# Mutations in a minibinder against a phage associated protein

Target sequence (phage associated protein): MFNQTQTVTYPATFLGAKKFKGEIDGSNIDTCSVLVATPLPAQSGNAVGFTAAQMKFGDSKNFSKLENLKYPCEVMVTVEMTSTGKGMVPSLIDFQVAEKPKG

Starting minibinder sequence: SPKAARDAREIEQAGQQHQEIHQELQQIQQELKGDLSEREKREIRRRLRRLIRQLARLERIARPMSKDNRENIEFDARVLRQMANYLLRLAQ

Folding the sequences together gives this model.
Amino acid sequence: MFNQTQTVTYPATFLGAKKFKGEIDGSNIDTCSVLVATPLPAQSGNAVGFTAAQMKFGDSKNFSKLENLKYPCEVMVTVEMTSTGKGMVPSLIDFQVAEKPKG
Amino acid sequence: SPKAARDAREIEQAGQQHQEIHQELQQIQQELKGDLSEREKREIRRRLRRLIRQLARLERIARPMSKDNRENIEFDARVLRQMANYLLRLAQ
């Protein structure tokens, strides 16, 4: 398939990961999420630093790819923006652990 | 209500702009894989700065919206800004 998904790859920091597979209100839910360090909006003058924001990473089977990383983990993420009918949301398609000099 | 109708229109427009910005960022990423002249890099930096300004404007438009709608627009803008800032560093 020629470039049917529009993705961009960029550096990020994973702070953690979580999964859920189960039933909520009669619906089957099967998800995996990464917690990504995300800058707080500093232009207001009322915040500094980072928060952890969730980004979907497929379903719970993907948790095994995240489970044994050392957090915080510097990565290169490949991200797709997709429509949800209420707007666009970023989804993690793939990642690679960034190589860094050991300190 | 008139406010709800205005917010719905602005949310749809923000989604369209986020999609267009993402597409342009992907195009710029492909262009940066090539061997670029200084003029071409300068043009890419100008495009990226424009996109960053567009993202800032979308965050301002979202400020008076409901918490859920505002946070969705802000998160999308922050992700796209991280992408744009990285590409801007590559275009130096």

All structures and effects described here were predicted by a model, and none was measured in an experiment.

Mutant 1. Per the model, Y86->D in helix 3 of the binder probably lowered affinity sharply. The tyrosine had rested against target Y10, P11 and M76, and with aspartate the binder could no longer be placed reliably. That patch is largely nonpolar, so a short, charged side chain likely covered it poorly and was costly to pull out of water. The starting sequence remained the working design.

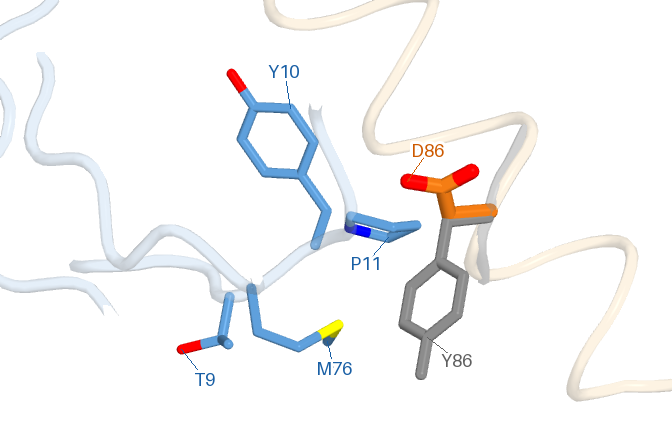
Binder Y86->D, laid onto the earlier design's pose, with the old side chain in gray, the new one in orange, and target T9, Y10, P11 and M76 in blue. These views use one predicted model apiece and draw its polar contacts as dashes; the text goes by what most predictions agree on, which may be fewer bonds.

Mutant 2. The change was H22->I in helix 1, and the computed verdict was strongly destabilizing for binding. The histidine had nestled among target Q6, T7, V8 and M81 and hydrogen-bonded to the Q6 backbone. The mutant gave no dependable bound structure. Isoleucine has neither a flat ring nor polar side-chain atoms, and either loss may have mattered. H22 was kept.

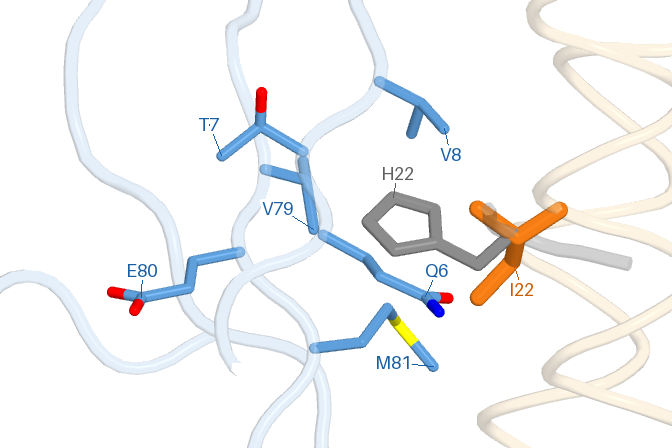
Binder H22->I with target Q6, T7, V8, V79, E80 and M81.

Mutant 3. D76->N in helix 3 left the design a far stronger binder in the prediction. Like the aspartate, the asparagine lay against target M81 and M88, but it also hydrogen-bonded to the M88 backbone. Binder N72 gained a bond to that backbone too, while binder Q19 lost touch with M88. The neutral amide probably helped because it can donate a hydrogen bond and is easier to bury beside methionines than a carboxylate. This mutant became the working design.

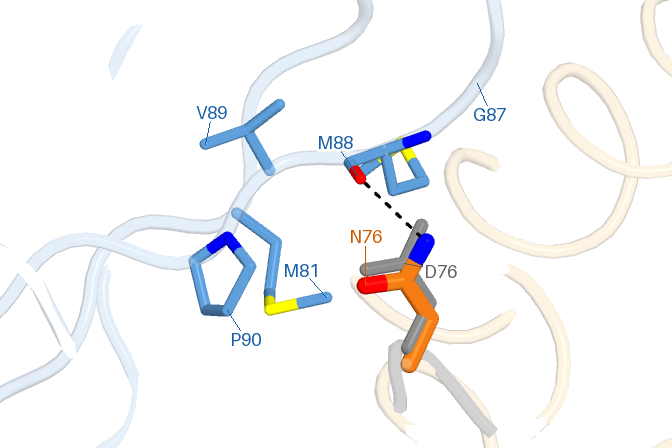
Binder D76->N with target M81, G87, M88, V89 and P90.

Mutant 4. According to the model, V79->Y in helix 3 probably cost much of the affinity. The binder's valine had sat against target P90, whereas the tyrosine mutant had no convincing placement on the target. A likely reason is that the space between helix and target suited a compact side chain and could not hold a phenol ring. The valine stayed.

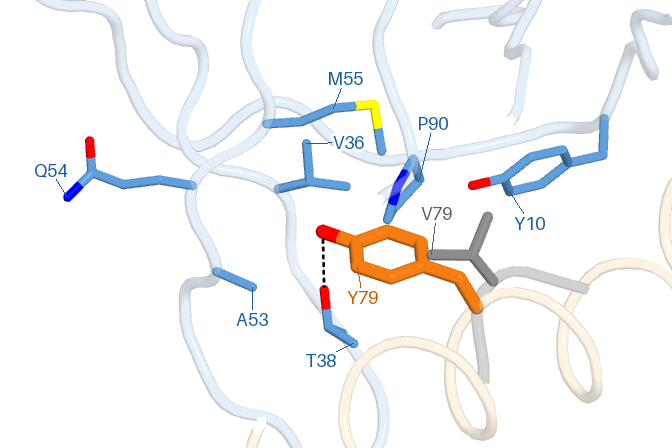
Binder V79->Y with target Y10, V36, T38, A53, Q54, M55 and P90.

Mutant 5. For N76->Y in helix 3, the predicted verdict was a severe destabilization of binding. The asparagine had touched target M81 and M88 and bonded to the M88 backbone, but the mutant complex was too uncertain to read. Tyrosine was probably too bulky, with its hydroxyl too far out to stand in for the amide. The working design retained N76.

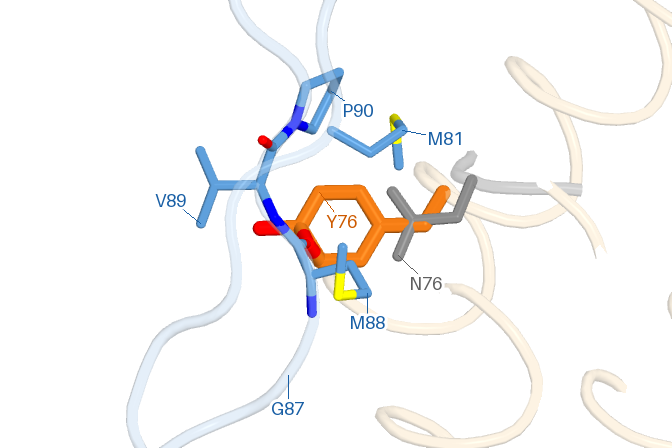
Binder N76->Y with target M81, G87, M88, V89 and P90.

Mutant 6. N72->S in helix 3 left an about equally good binder, as modelled. The asparagine's hydrogen bond to the target M88 backbone gave way to a glancing contact with that residue. Elsewhere, binder Q19 met target M88 again and binder R78 reached target P41. Either these gains offset the lost bond, or the bond contributed little to begin with. The mutation was not carried forward.

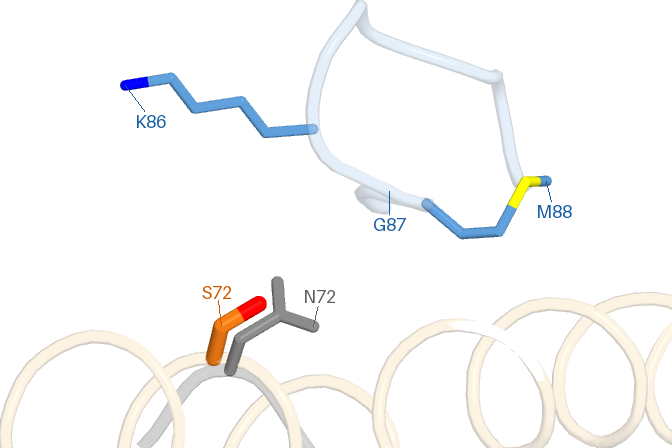
Binder N72->S with target K86, G87 and M88.

Mutant 7. Per the model, L25->F in helix 1 with V79->K in helix 3 probably reduced affinity greatly. The leucine had grazed target V8, and the phenylalanine found no lasting partner. The binder adopted a different pose, with the lysine against target V8 and Y10, whereas the valine had met P90. A long, charged side chain in a tight nonpolar site is a plausible cause, though the two mutations were not separated. Neither was kept.

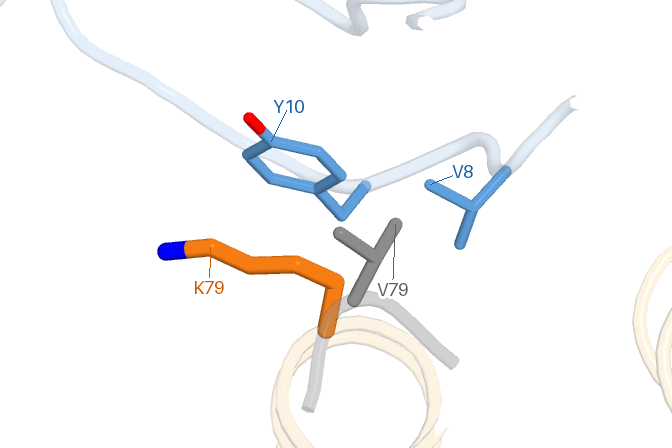
Binder V79->K with target V8 and Y10, the old binder laid onto the new pose.

Mutant 8. The changes were I11->F in helix 1 and A56->S in helix 2, and the computed verdict was stabilizing for binding. The isoleucine had only brushed target K86, while the phenylalanine lay against both K86 and G87. Binder position 56 had no persistent contact before or after. Binder Q19 picked up target M88, binder H22 gained contact with target E80 and a hydrogen bond to the target V79 backbone, and binder Q29 lost target V8. A broad ring covering the loop could explain the gain, but the result belongs to the pair. Both entered the working design.

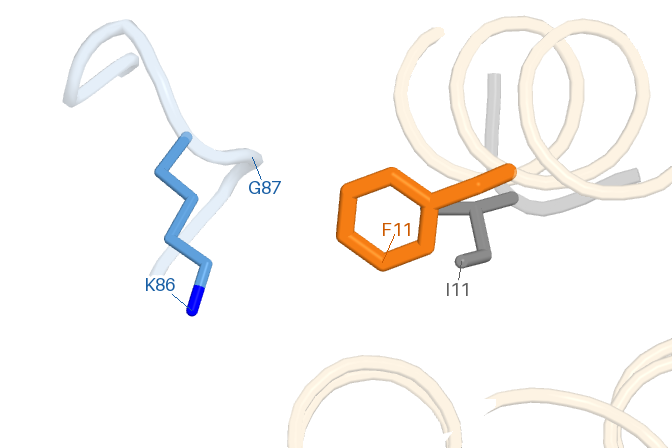
Binder I11->F with target K86 and G87.

Mutant 9. R78->A in helix 3 made the design a stronger binder in the model. The arginine had leaned on target T38, whereas the alanine only skimmed T38 and P39, and binder Q29 recovered its contact with target V8. Confining a long, charged side chain may have cost more than its contact returned, and alanine also favors a helix. The mutation was added to the working design.

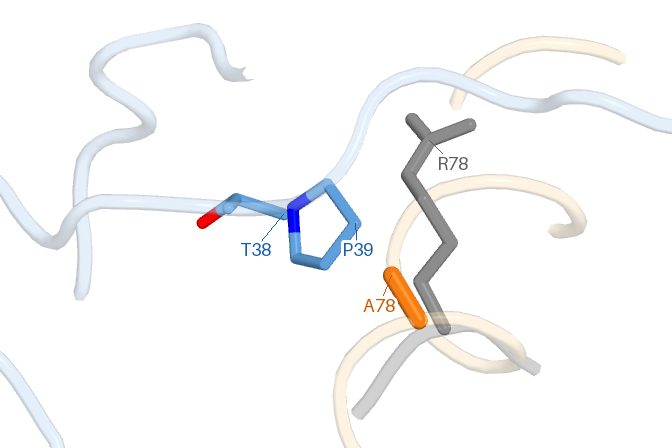
Binder R78->A with target T38 and P39.

Mutant 10. The model indicated that Q26->M in helix 1 probably lowered affinity. The glutamine had touched target Q6, and the methionine extended across Q6, T7 and V8. Binder Q29 also gained a hydrogen bond to the target T7 backbone, and binder L80 met target M81. These added contacts do not explain the decline, a reminder that a fuller interface need not be a more favorable one. Q26 stayed.

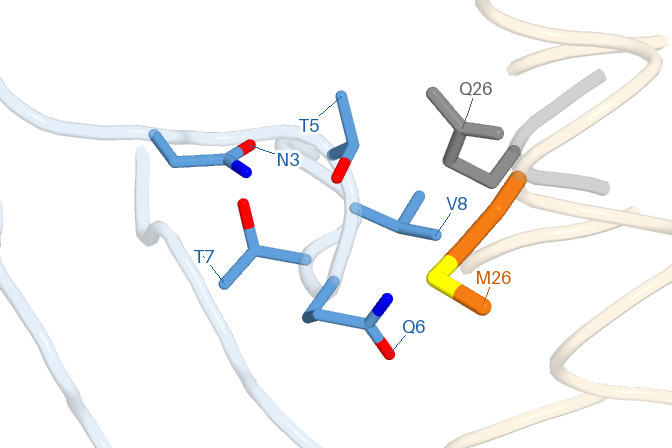
Binder Q26->M with target N3, T5, Q6, T7 and V8.

Mutant 11. For Q23->I with Q29->L, both in helix 1, the predicted verdict was heavily destabilizing for binding. The isoleucine firmed up a faint contact with target Q6. The leucine, however, hardly reached target T9, whereas Q29 had bonded to the T9 backbone and rested on V8. Leucine's side chain cannot hydrogen-bond to a strand, which may account for the loss, although a share for Q23->I cannot be excluded. Both were set aside.

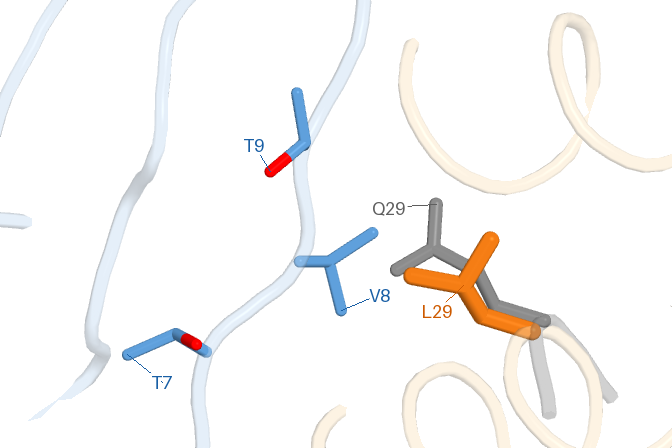
Binder Q29->L with target T7, V8 and T9.

Mutant 12. L25->M in helix 1 left predicted binding about as strong as before. Leucine and methionine alike made only marginal contact with target V8. Exchanging nonpolar side chains of similar size at the fringe of the interface apparently offered the target nothing new. The working design kept L25.

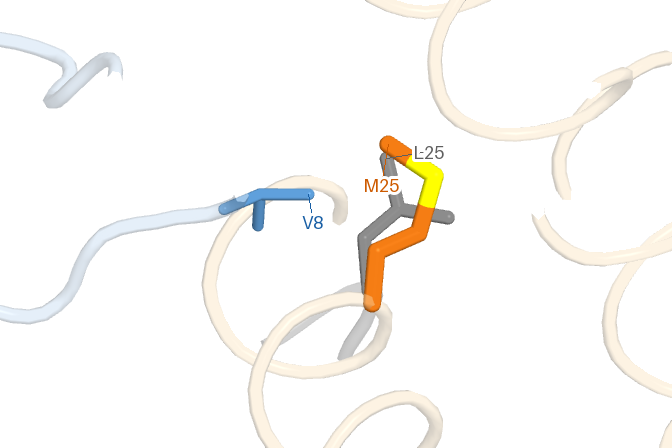
Binder L25->M with target V8.

Mutant 13. Per the model, Y86->W in helix 3 probably made little difference to affinity. Tryptophan covered target Y10, P11 and M76 just as tyrosine had. Binder Q29 added a hydrogen bond to the target T7 backbone, and binder L80 reached target M81. The patch seemed to accept either large aromatic side chain, suggesting that the tyrosine's ring mattered more than its hydroxyl. Y86 was retained.

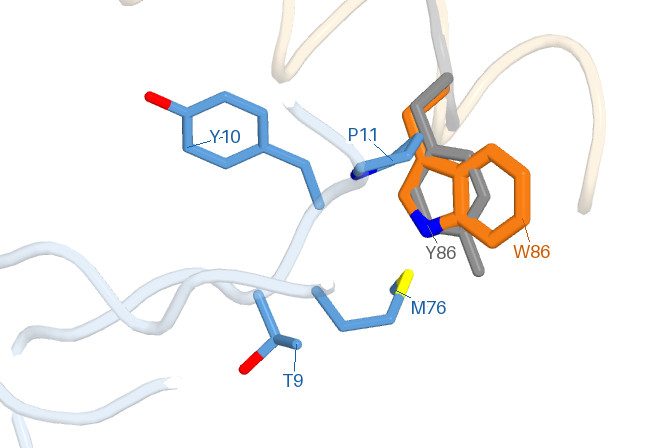
Binder Y86->W with target T9, Y10, P11 and M76.

Mutant 14. The change was R60->L in helix 2, and the modelled verdict was roughly neutral for binding. Neither side chain held a consistent contact with the target, which is probably why even the removal of a charge had so little effect. The working design was unchanged.

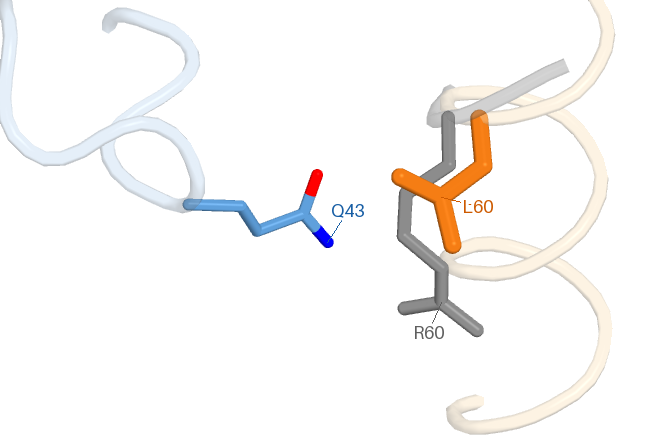
Binder R60->L with target Q43.

Mutant 15. E74->F with M83->W, both in helix 3, left a far weaker binder in the prediction. Position 74 stayed against target P41, but the tryptophan reached only target V8, where the methionine had fitted among target V8, Y10 and V79. Binder Q29 lost its hold on target V8 and T9, and binder N76 lost target M81. New hydrogen bonds from binder Q19 to target S83 and from binder H22 to target Q6, plus contact between binder F75 and target M55, did not compensate. The rigid indole may have wedged the interface out of place, but it was not tried alone. Neither mutation was adopted.

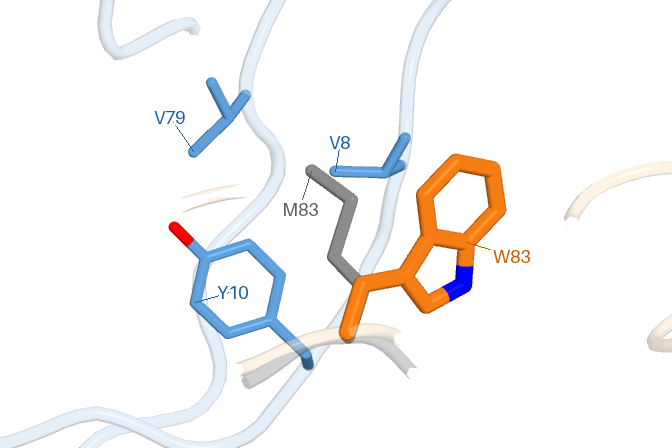
Binder M83->W with target V8, Y10 and V79.

Mutant 16. According to the model, E74->D in helix 3 probably did not alter affinity appreciably. The shorter acid kept both the glutamate's charge and its contact with target P41, so this loop contact seemed insensitive to a small change in reach. E74 remained in the working design.

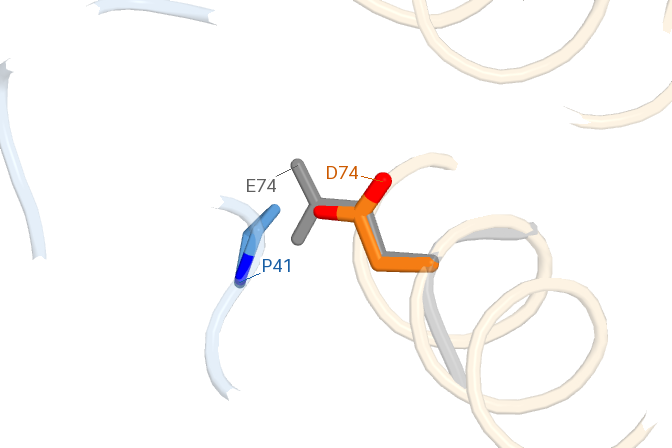
Binder E74->D with target P41.

Mutant 17. For Y86->M in helix 3, the computed verdict was strongly destabilizing for binding. Methionine preserved the tyrosine's contacts with target Y10 and P11 but lost M76. Taken with the aspartate and tryptophan mutants, this suggested that nonpolar character was not enough and that a broad aromatic side chain was needed to span the patch. The tyrosine stayed.

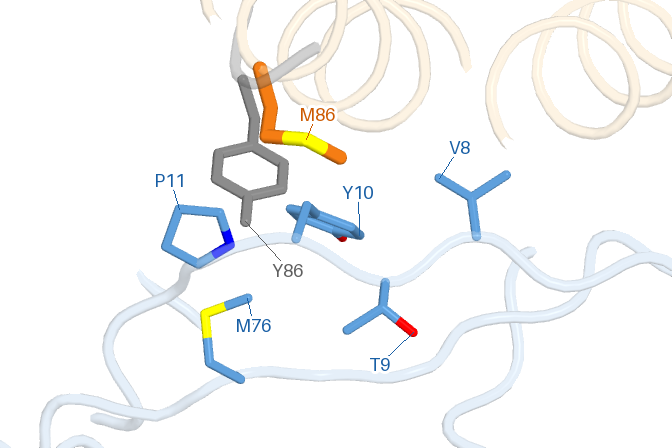
Binder Y86->M with target V8, T9, Y10, P11 and M76.

Mutant 18. S56->D in helix 2 with F75->T in helix 3 left a binder expected to be about equally good. The aspartate settled against target Q43, which the serine had scarcely reached in the working design. The threonine kept only a trace of contact with target A53, where the phenylalanine had covered T38, A53 and P90. Binder L80 also met target M81. The ring may have been dispensable, or the gains may have masked its loss. The pair was not carried forward.

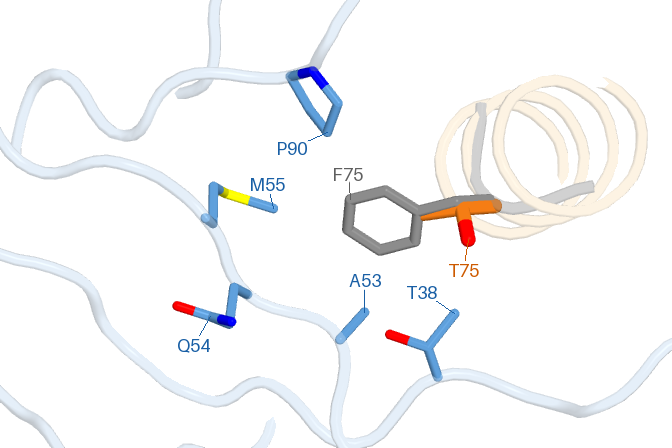
Binder F75->T with target T38, A53, Q54, M55 and P90.

Mutant 19. Per the model, H18->F in helix 1 probably left affinity about where it was. The histidine had no stable target contact in the working design, whereas the phenylalanine rested on target M88, and binder L80 gained contact with target M81. The contacts do not show why this extra nonpolar packing brought no clear benefit. H18 was kept.

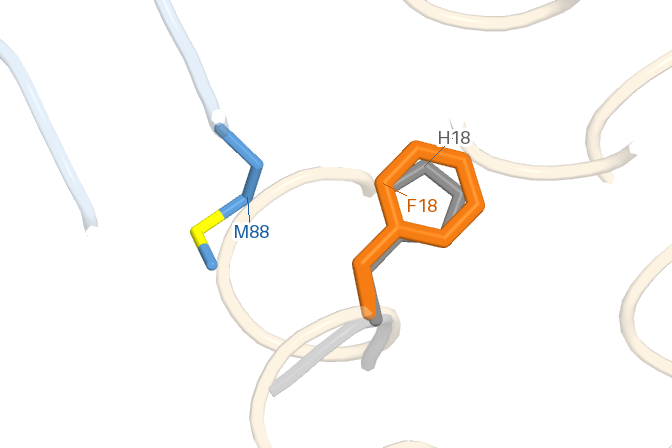
Binder H18->F with target M88.

The best design overall was mutant 9, which carried I11->F, A56->S, D76->N and R78->A. It was predicted to bind far better than the starting design, and its interface was modelled with confidence.

Final minibinder sequence: SPKAARDAREFEQAGQQHQEIHQELQQIQQELKGDLSEREKREIRRRLRRLIRQLSRLERIARPMSKDNRENIEFNAAVLRQMANYLLRLAQ

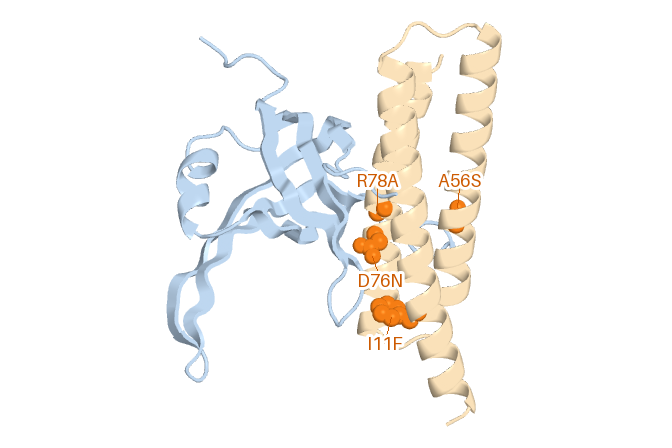
The whole final complex, with the target in pale blue, the binder in pale orange and the side chains that differ from the start as orange spheres.

The predictions favor a binder that meets this target with helices 1 and 3, combining closely fitted nonpolar side chains with hydrogen bonds to the target's backbone. On helix 3, they favor a large aromatic at position 86, tyrosine or tryptophan, over target Y10, P11 and M76. They also favor asparagine at 76, bonded to the target M88 backbone, and a compact valine at 79 against target P90. Flexible methionine at 83 suited target V8, Y10 and V79, although its only replacement came in a pair. At 78, small alanine was preferred to arginine.

On helix 1, the predictions favor histidine at position 22, among target Q6, T7, V8, E80 and M81, and glutamine over methionine at 26. With the lesser certainty of paired mutations, they also favor glutamine at 29, bonded to the target T9 backbone, and phenylalanine at 11 against the target loop at K86 and G87. Binder positions 18, 25, 60, 72 and 74 each tolerated the single substitution tried there, without a clear gain.

The changes to avoid, as modelled, are a charged or nonaromatic residue at binder position 86, an acid or a bulky ring at 76, a large side chain at 79 and probably at 83, and aliphatic replacements for the polar residues at 22, 26 and probably 29.